Shaping a minibinder against a Fis-like DNA-binding protein

The target is a putative Fis-like DNA-binding protein from Pseudomonadota, possibly a single domain of it.

Target sequence: MEKYFHDLNGEKVSGVYDMVLAEVERPLLESVMKHARSNQCRAAEILGINRNTLRKKLKQYKLDK

The site is a mostly helical, hydrophobic surface bordered by charged residues. The binder, 83 residues long, lays two helices across it.

Starting binder: SPEARAIRRRIGEIEREAAALMAYIKGQLDSLRAAYADPMRRDPSEDVERELRRLVREFREFKRNSEEMVRLGNQANALRALL

Here is the predicted structure of the unmutated complex.
Amino acid sequence: MEKYFHDLNGEKVSGVYDMVLAEVERPLLESVMKHARSNQCRAAEILGINRNTLRKKLKQYKLDK
Amino acid sequence: SPEARAIRRRIGEIEREAAALMAYIKGQLDSLRAAYADPMRRDPSEDVERELRRLVREFREFKRNSEEMVRLGNQANALRALL
């Protein structure tokens, strides 16, 4: 983790942060979906995002089934 | 240059804060998974939802801090490019 922040040459800073965000967001989405028993409307409400945004993130992380 | 040093110092502060927050969130998510598996707990649903909502708020702060770090990193790189 720390090496992503220290070894950056500037051009890859945003790409590294996207990877770090995904490392936290994926398990968070998994936990919320499990809690909501796959109810996307309920999960979106807990996550504080709209349902279309949640649907896109679920496809991105291969969590949509 | 004193400007570049200030930016590097701020980036270091944000890195430490982000790393700590990420470790915290991941540890809490592991604890929540364990709560569903714990046979001693009858119905963890309300407690789990409360903690998930709290962790969502923490993740949003983490994301905001990471976006600031990207902006600061770009600023530092722009300063170096003037050399």

The hydrophobic surface includes target Y17, V20, L21, V24, L28 and L47, with target E23, H35 and R42 at its margins. Every structure and outcome here is computed, so each verdict comes from a modelled interface and not from an experiment. Each step mutates the incumbent, the best design so far.

Step 1. K26L replaces a lysine in the binder's first helix that lies against target E23 and forms a salt bridge with it. Computed binding goes up, and this variant becomes the incumbent. The leucine only grazes target E23, V24 and P27, so the contacts do not explain the gain.

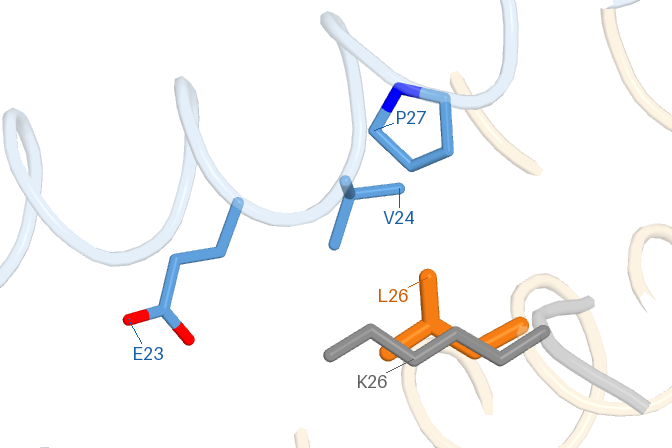
K26L beside target E23, V24 and P27, with the old side chain gray, the new one orange and target residues blue. In every panel, a dashed line is a polar contact in that particular model; the text follows the consensus of the predictions, so the two can differ.

Step 2. L29F, V48S and L52Y come together. Binder L29 rests on target P27 and L28, binder V48 on target H35, and binder L52 on target S31, V32 and H35. The predicted effect is strongly negative. No reliable binding arrangement emerges; the two aromatic rings may crowd the interface, but no single mutation can be blamed.

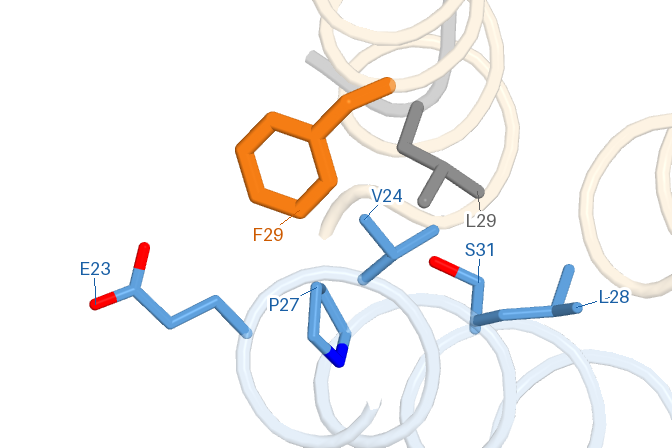
L29F, overlaid on the earlier pose, with target E23, V24, P27, L28 and S31.

Step 3. G73M adds a side chain in the binder's second helix, where glycine has no steady target contact. Computed binding goes down. The methionine reaches target V13, but the binder shifts, and its M22 and I25 leave target V24. The contacts gained apparently fail to repay those lost.

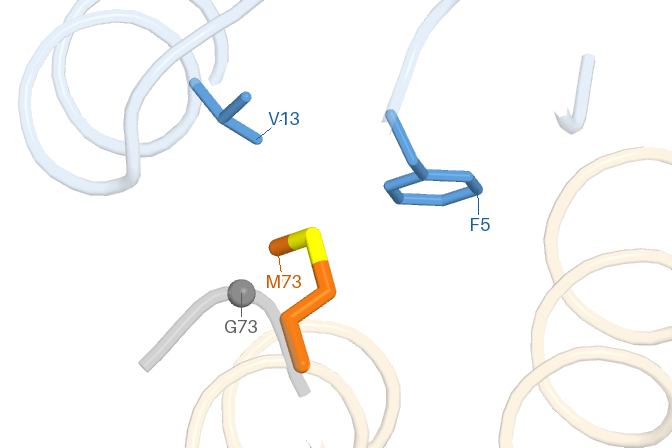
G73M with target F5 and V13.

Step 4. R53L, R60A and F62P alter the second helix. Binder R53 pairs with target E45 and touches I46, binder R60 hydrogen-bonds to the target L47 backbone, and binder F62 covers target F5, V20, L21 and V24. The set is predicted to be severely damaging. The binder cannot be placed with confidence. Proline may disrupt the helix, although the lost arginine contacts could also matter.

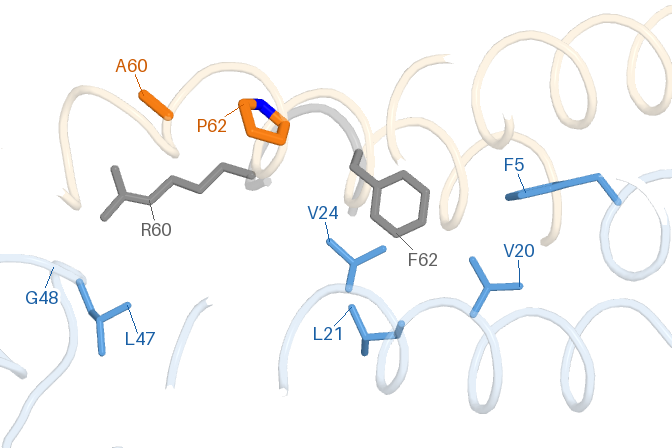
F62P and R60A, overlaid on the earlier pose, with target F5, V20, L21, V24, L47 and G48.

Step 5. E15M, F59K and R60S are combined. Binder E15 touches target F5 and hydrogen-bonds to the H6 backbone, binder F59 sits among target L21, V24, E25 and L28, and binder R60 holds the target L47 backbone. Computed binding falls steeply, leaving no dependable pose. Putting a charged lysine into a largely hydrophobic patch is a plausible cause, though it is not tested alone.

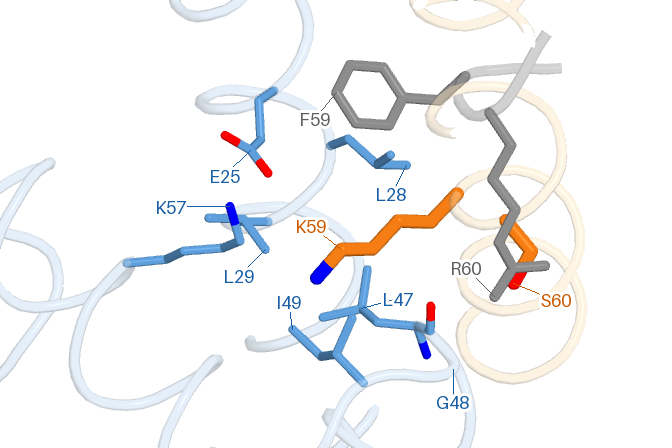
F59K and R60S, overlaid on the earlier pose, near target E25, L28, L47, G48 and K57.

Step 6. V56L adds one carbon to a side chain nestled against target L28 and L47. The predicted effect is negative and large. The pose becomes uncertain, which suggests that this spot fits valine closely. Even a conservative mutation changes shape: leucine branches farther from the backbone and needs more room.

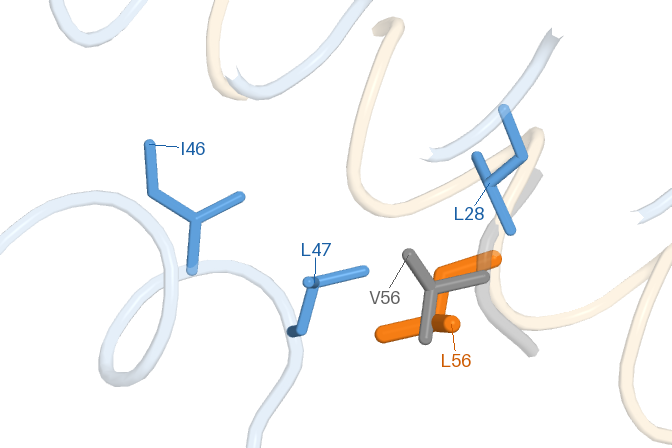
V56L with target L28, I46 and L47.

Step 7. D43E, F62M and M69F change a loop aspartate with no steady partner, the ring covering target F5, V20, L21 and V24, and a methionine on target F5. Together they are predicted to be damaging. In a shifted pose, binder E43 stays free, M62 keeps only target V24, and binder F69 meets target V13 and Y17. Thinner coverage of target V20 and L21 may account for the loss.

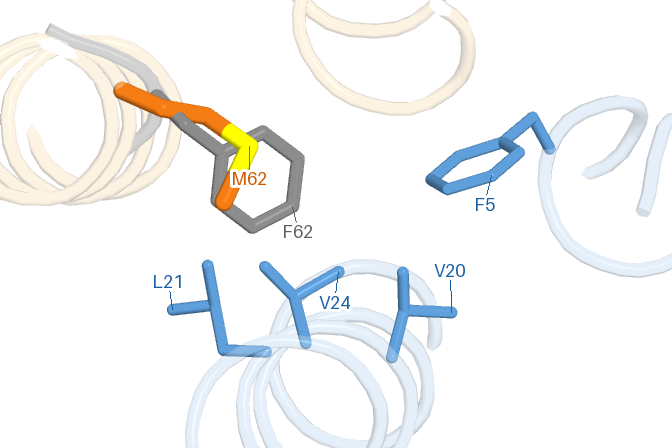
F62M with target F5, V20, L21 and V24.

Step 8. L29V, S66R and E67Y replace the leucine on target P27 and L28 and two residues that touch target Y17. Computed binding drops sharply. Binder V29 keeps both partners, and R66 keeps target Y17 while adding a salt bridge to target D18. However, binder Y67 finds no steady contact, V70 leaves target V13, and binder K63 approaches the like charge of target K57. These costs seem to outweigh the new salt bridge.

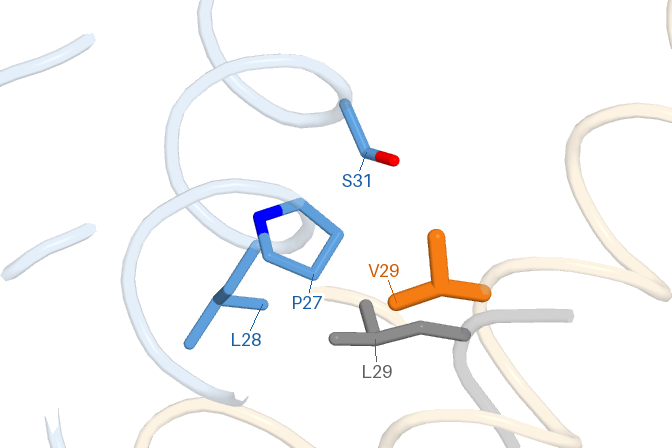
L29V with target P27, L28 and S31.

Step 9. E15Q removes the charge from the glutamate that contacts target F5 and the H6 backbone. The mutation is predicted to be tolerated, and the incumbent stays. Glutamine still lies on target F5 and now hydrogen-bonds to that residue's backbone, so the charge appears dispensable.

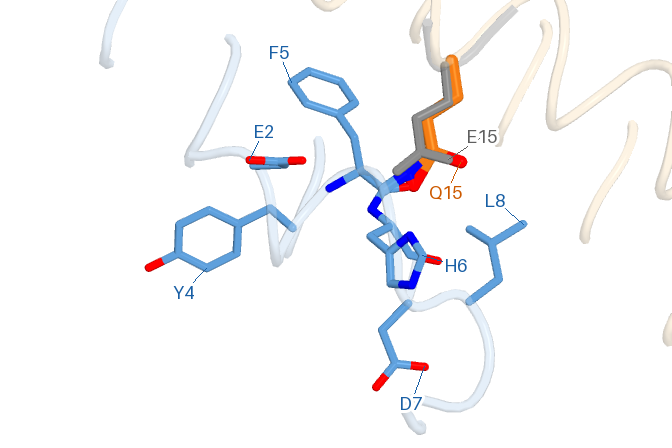
E15Q with target E2, Y4, F5, H6, D7 and L8.

Step 10. E15N, L26V and L52W alter that same glutamate, the leucine skimming target E23, V24 and P27, and the leucine against target S31, V32 and H35. The predicted effect is heavily negative, with no trustworthy pose. As in step 2, a bulky ring at binder position 52 may not fit, though other mutations accompany it both times.

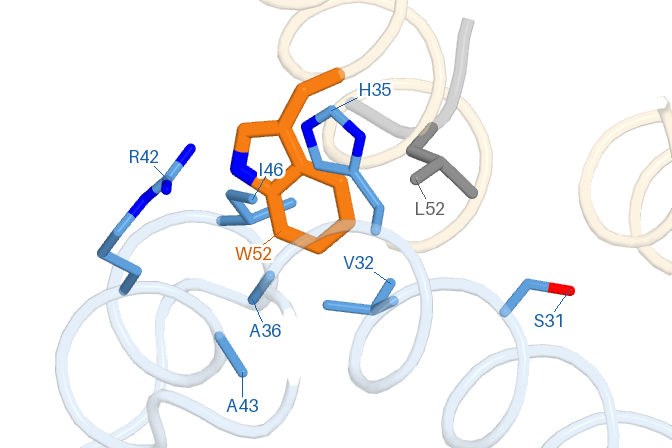
L52W, overlaid on the earlier pose, near target S31, V32, H35, R42 and I46.

Step 11. I11G, E15I and L55Y replace an isoleucine brushing target L8, the glutamate on target F5, and a leucine brushing target L28. Computed binding goes far down, and the binder's placement is unresolved. Glycine may loosen the first helix, or tyrosine may crowd the interface; the light original contacts do not settle it.

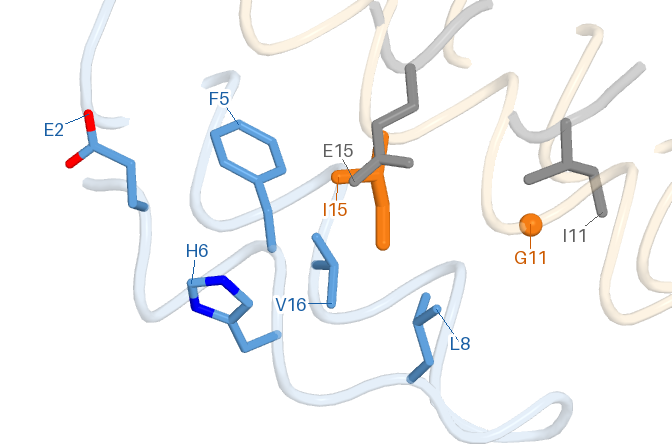
E15I and I11G with target E2, F5, H6, L8 and V16.

Step 12. L29S puts a small polar residue in place of the leucine on target P27 and L28. It is predicted to be damaging. Serine just reaches target V24, binder M22 and I25 lose that same residue, and binder Y36 gives up its hydrogen bond to target H35. Serine is probably too short to support this part of the interface.

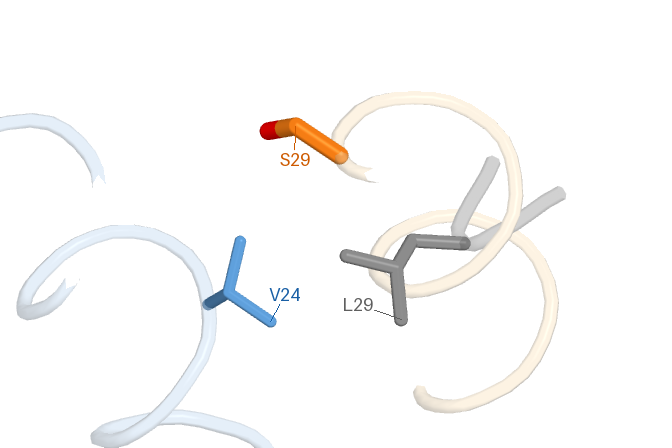
L29S near target V24, with the old binder overlaid on the new pose.

Step 13. R80W replaces an arginine near the binder's C-terminus that makes only glancing contact with target N9. Computed binding is essentially unchanged, and the mutation is not kept. Tryptophan has no steady partner, so its large surface probably goes unused.

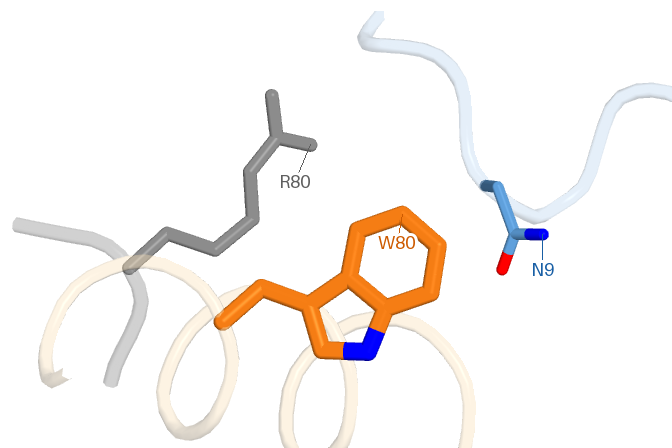
R80W with target N9.

Step 14. P39V, F62M and S66L change a loop proline with no steady contact, the ring over target F5, V20, L21 and V24, and the serine on target Y17. The predicted effect is neutral, and the incumbent holds. The pose shifts, with binder V39 grazing target S31 and binder M62 again keeping only target V24. This time binder L66 covers target Y17, V20 and L21, which may make up for the coverage missing in step 7.

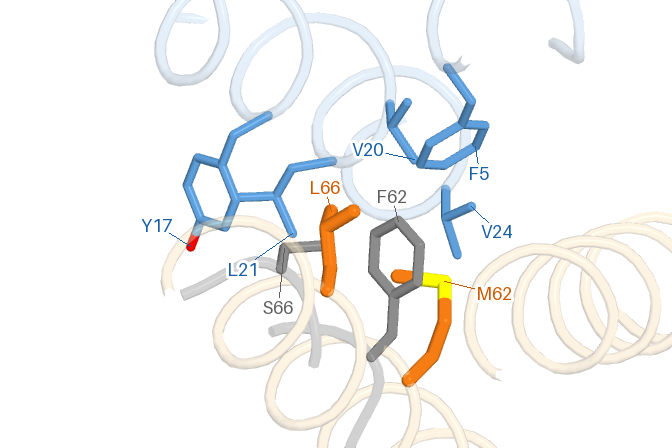
F62M and S66L with target F5, Y17, V20, L21 and V24.

Step 15. I25W enlarges a first-helix residue that leans on target V24. The mutation is predicted to be highly damaging. Tryptophan keeps that contact, but binder M22, E49 and M69 lose target V24, I46 and F5, respectively. Binder R53 and K63 also come near the like charges of target R42 and K57. The extra bulk seems to unsettle even distant parts of the interface.

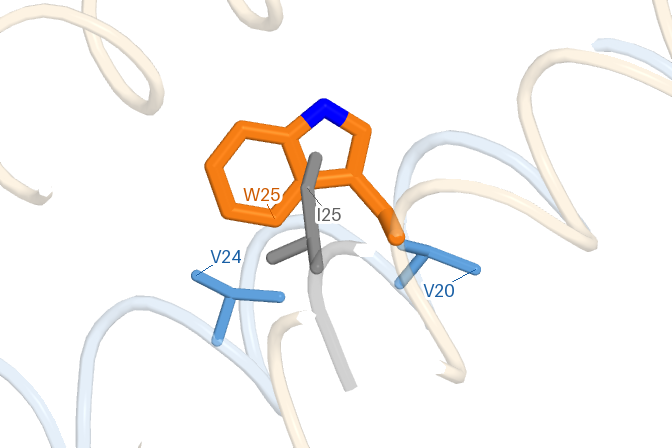
I25W near target V20 and V24, with the old binder overlaid on the new pose.

Step 16. M69G removes a side chain that rests on target F5. Computed binding holds about level, and the incumbent is retained. Glycine scarcely reaches target F5, suggesting that the methionine's contact contributes little.

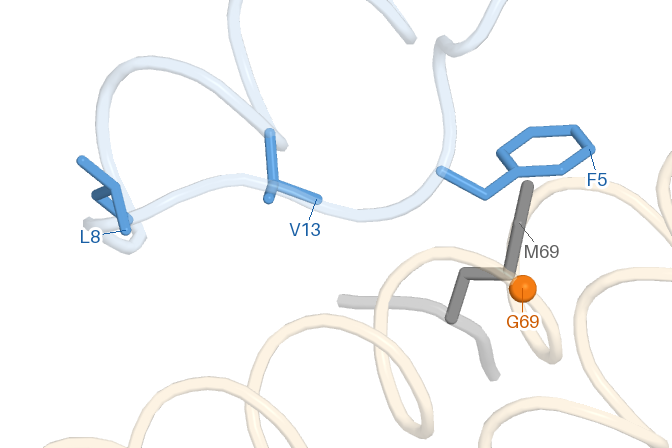
M69G with target F5, L8 and V13.

Step 17. M22Q, I25L and M69I replace a methionine on target M1, V20 and V24, the isoleucine on target V24, and the methionine on target F5. The trio is predicted to be tolerated, but is not carried forward. Binder Q22 and L25 both keep target V24, the glutamine hydrogen-bonds to target E23, and binder I69 touches target Y17. These similarly sized replacements appear to trade contacts evenly.

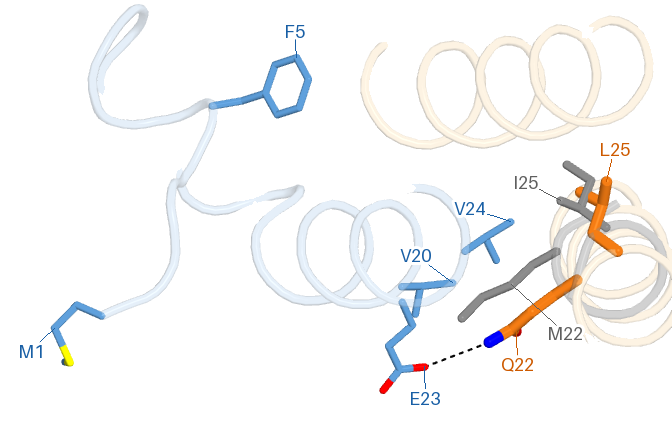
M22Q and I25L with target M1, F5, V20, E23 and V24.

Step 18. L29R, S66L and M69W replace the leucine on target P27 and L28, the serine on target Y17, and the methionine on target F5. The combination is predicted to be advantageous and becomes the incumbent. Binder R29 lies along target E23 and V24 and forms a salt bridge with the glutamate. Binder L66 covers target Y17, V20 and L21, while binder W69 reaches target L8, V13 and V16. As the pose shifts, binder L32 takes over from M22 on target V24, and binder R33 engages target E23. Wider hydrophobic coverage and a charge pair at the rim probably help, but no mutation is isolated.

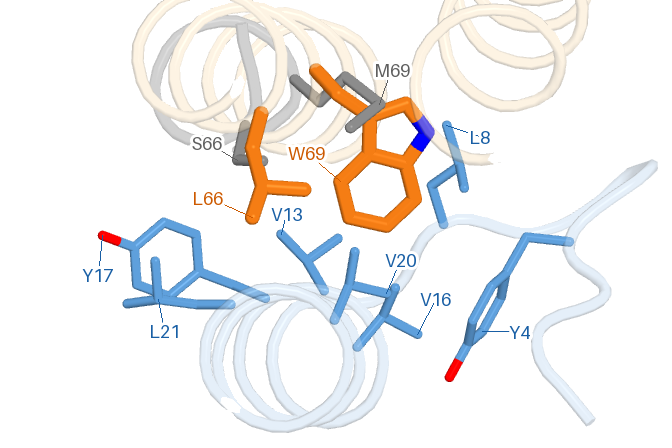
M69W and S66L with target Y4, L8, V13, V16, Y17, V20 and L21.

The best design overall carries K26L, L29R, S66L and M69W, and its predicted binding is far better than that of the start.

Final binder: SPEARAIRRRIGEIEREAAALMAYILGQRDSLRAAYADPMRRDPSEDVERELRRLVREFREFKRNLEEWVRLGNQANALRALL

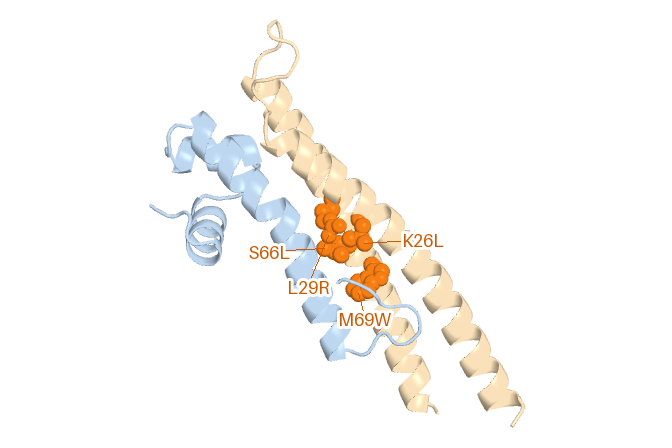
The final complex, with the target pale blue, the binder pale orange and side chains that differ from the start as orange spheres.

The predictions favor a binder whose second helix lays closely fitted hydrophobic side chains along the target. Binder L52 and V56 supply modest aliphatic groups for target V32, H35 and L47, while binder F59 and F62 set aromatic rings against target L21 and V24. Binder L66, W69 and V70 extend this strip toward target Y17, V13 and L8, although the leucine and tryptophan are supported only in combination.

At the rim, the favored design uses long polar side chains. Binder R29 pairs with target E23, binder E49 pairs with target R42, and binder R33 and R60 hydrogen-bond to the target backbone. Leucine is preferred to lysine at binder position 26, for reasons the contacts leave open.

The clearest things to avoid, each predicted to be damaging on its own, are leucine at binder position 56, tryptophan at 25, serine at 29 and methionine at 73. Combined mutations also argue, less firmly, against aromatic rings at 52, lysine at 59 and proline at 62. In the modelled complexes, added bulk is best accommodated at binder positions 66 and 69, while 25, 52 and 56 are best kept near their original size.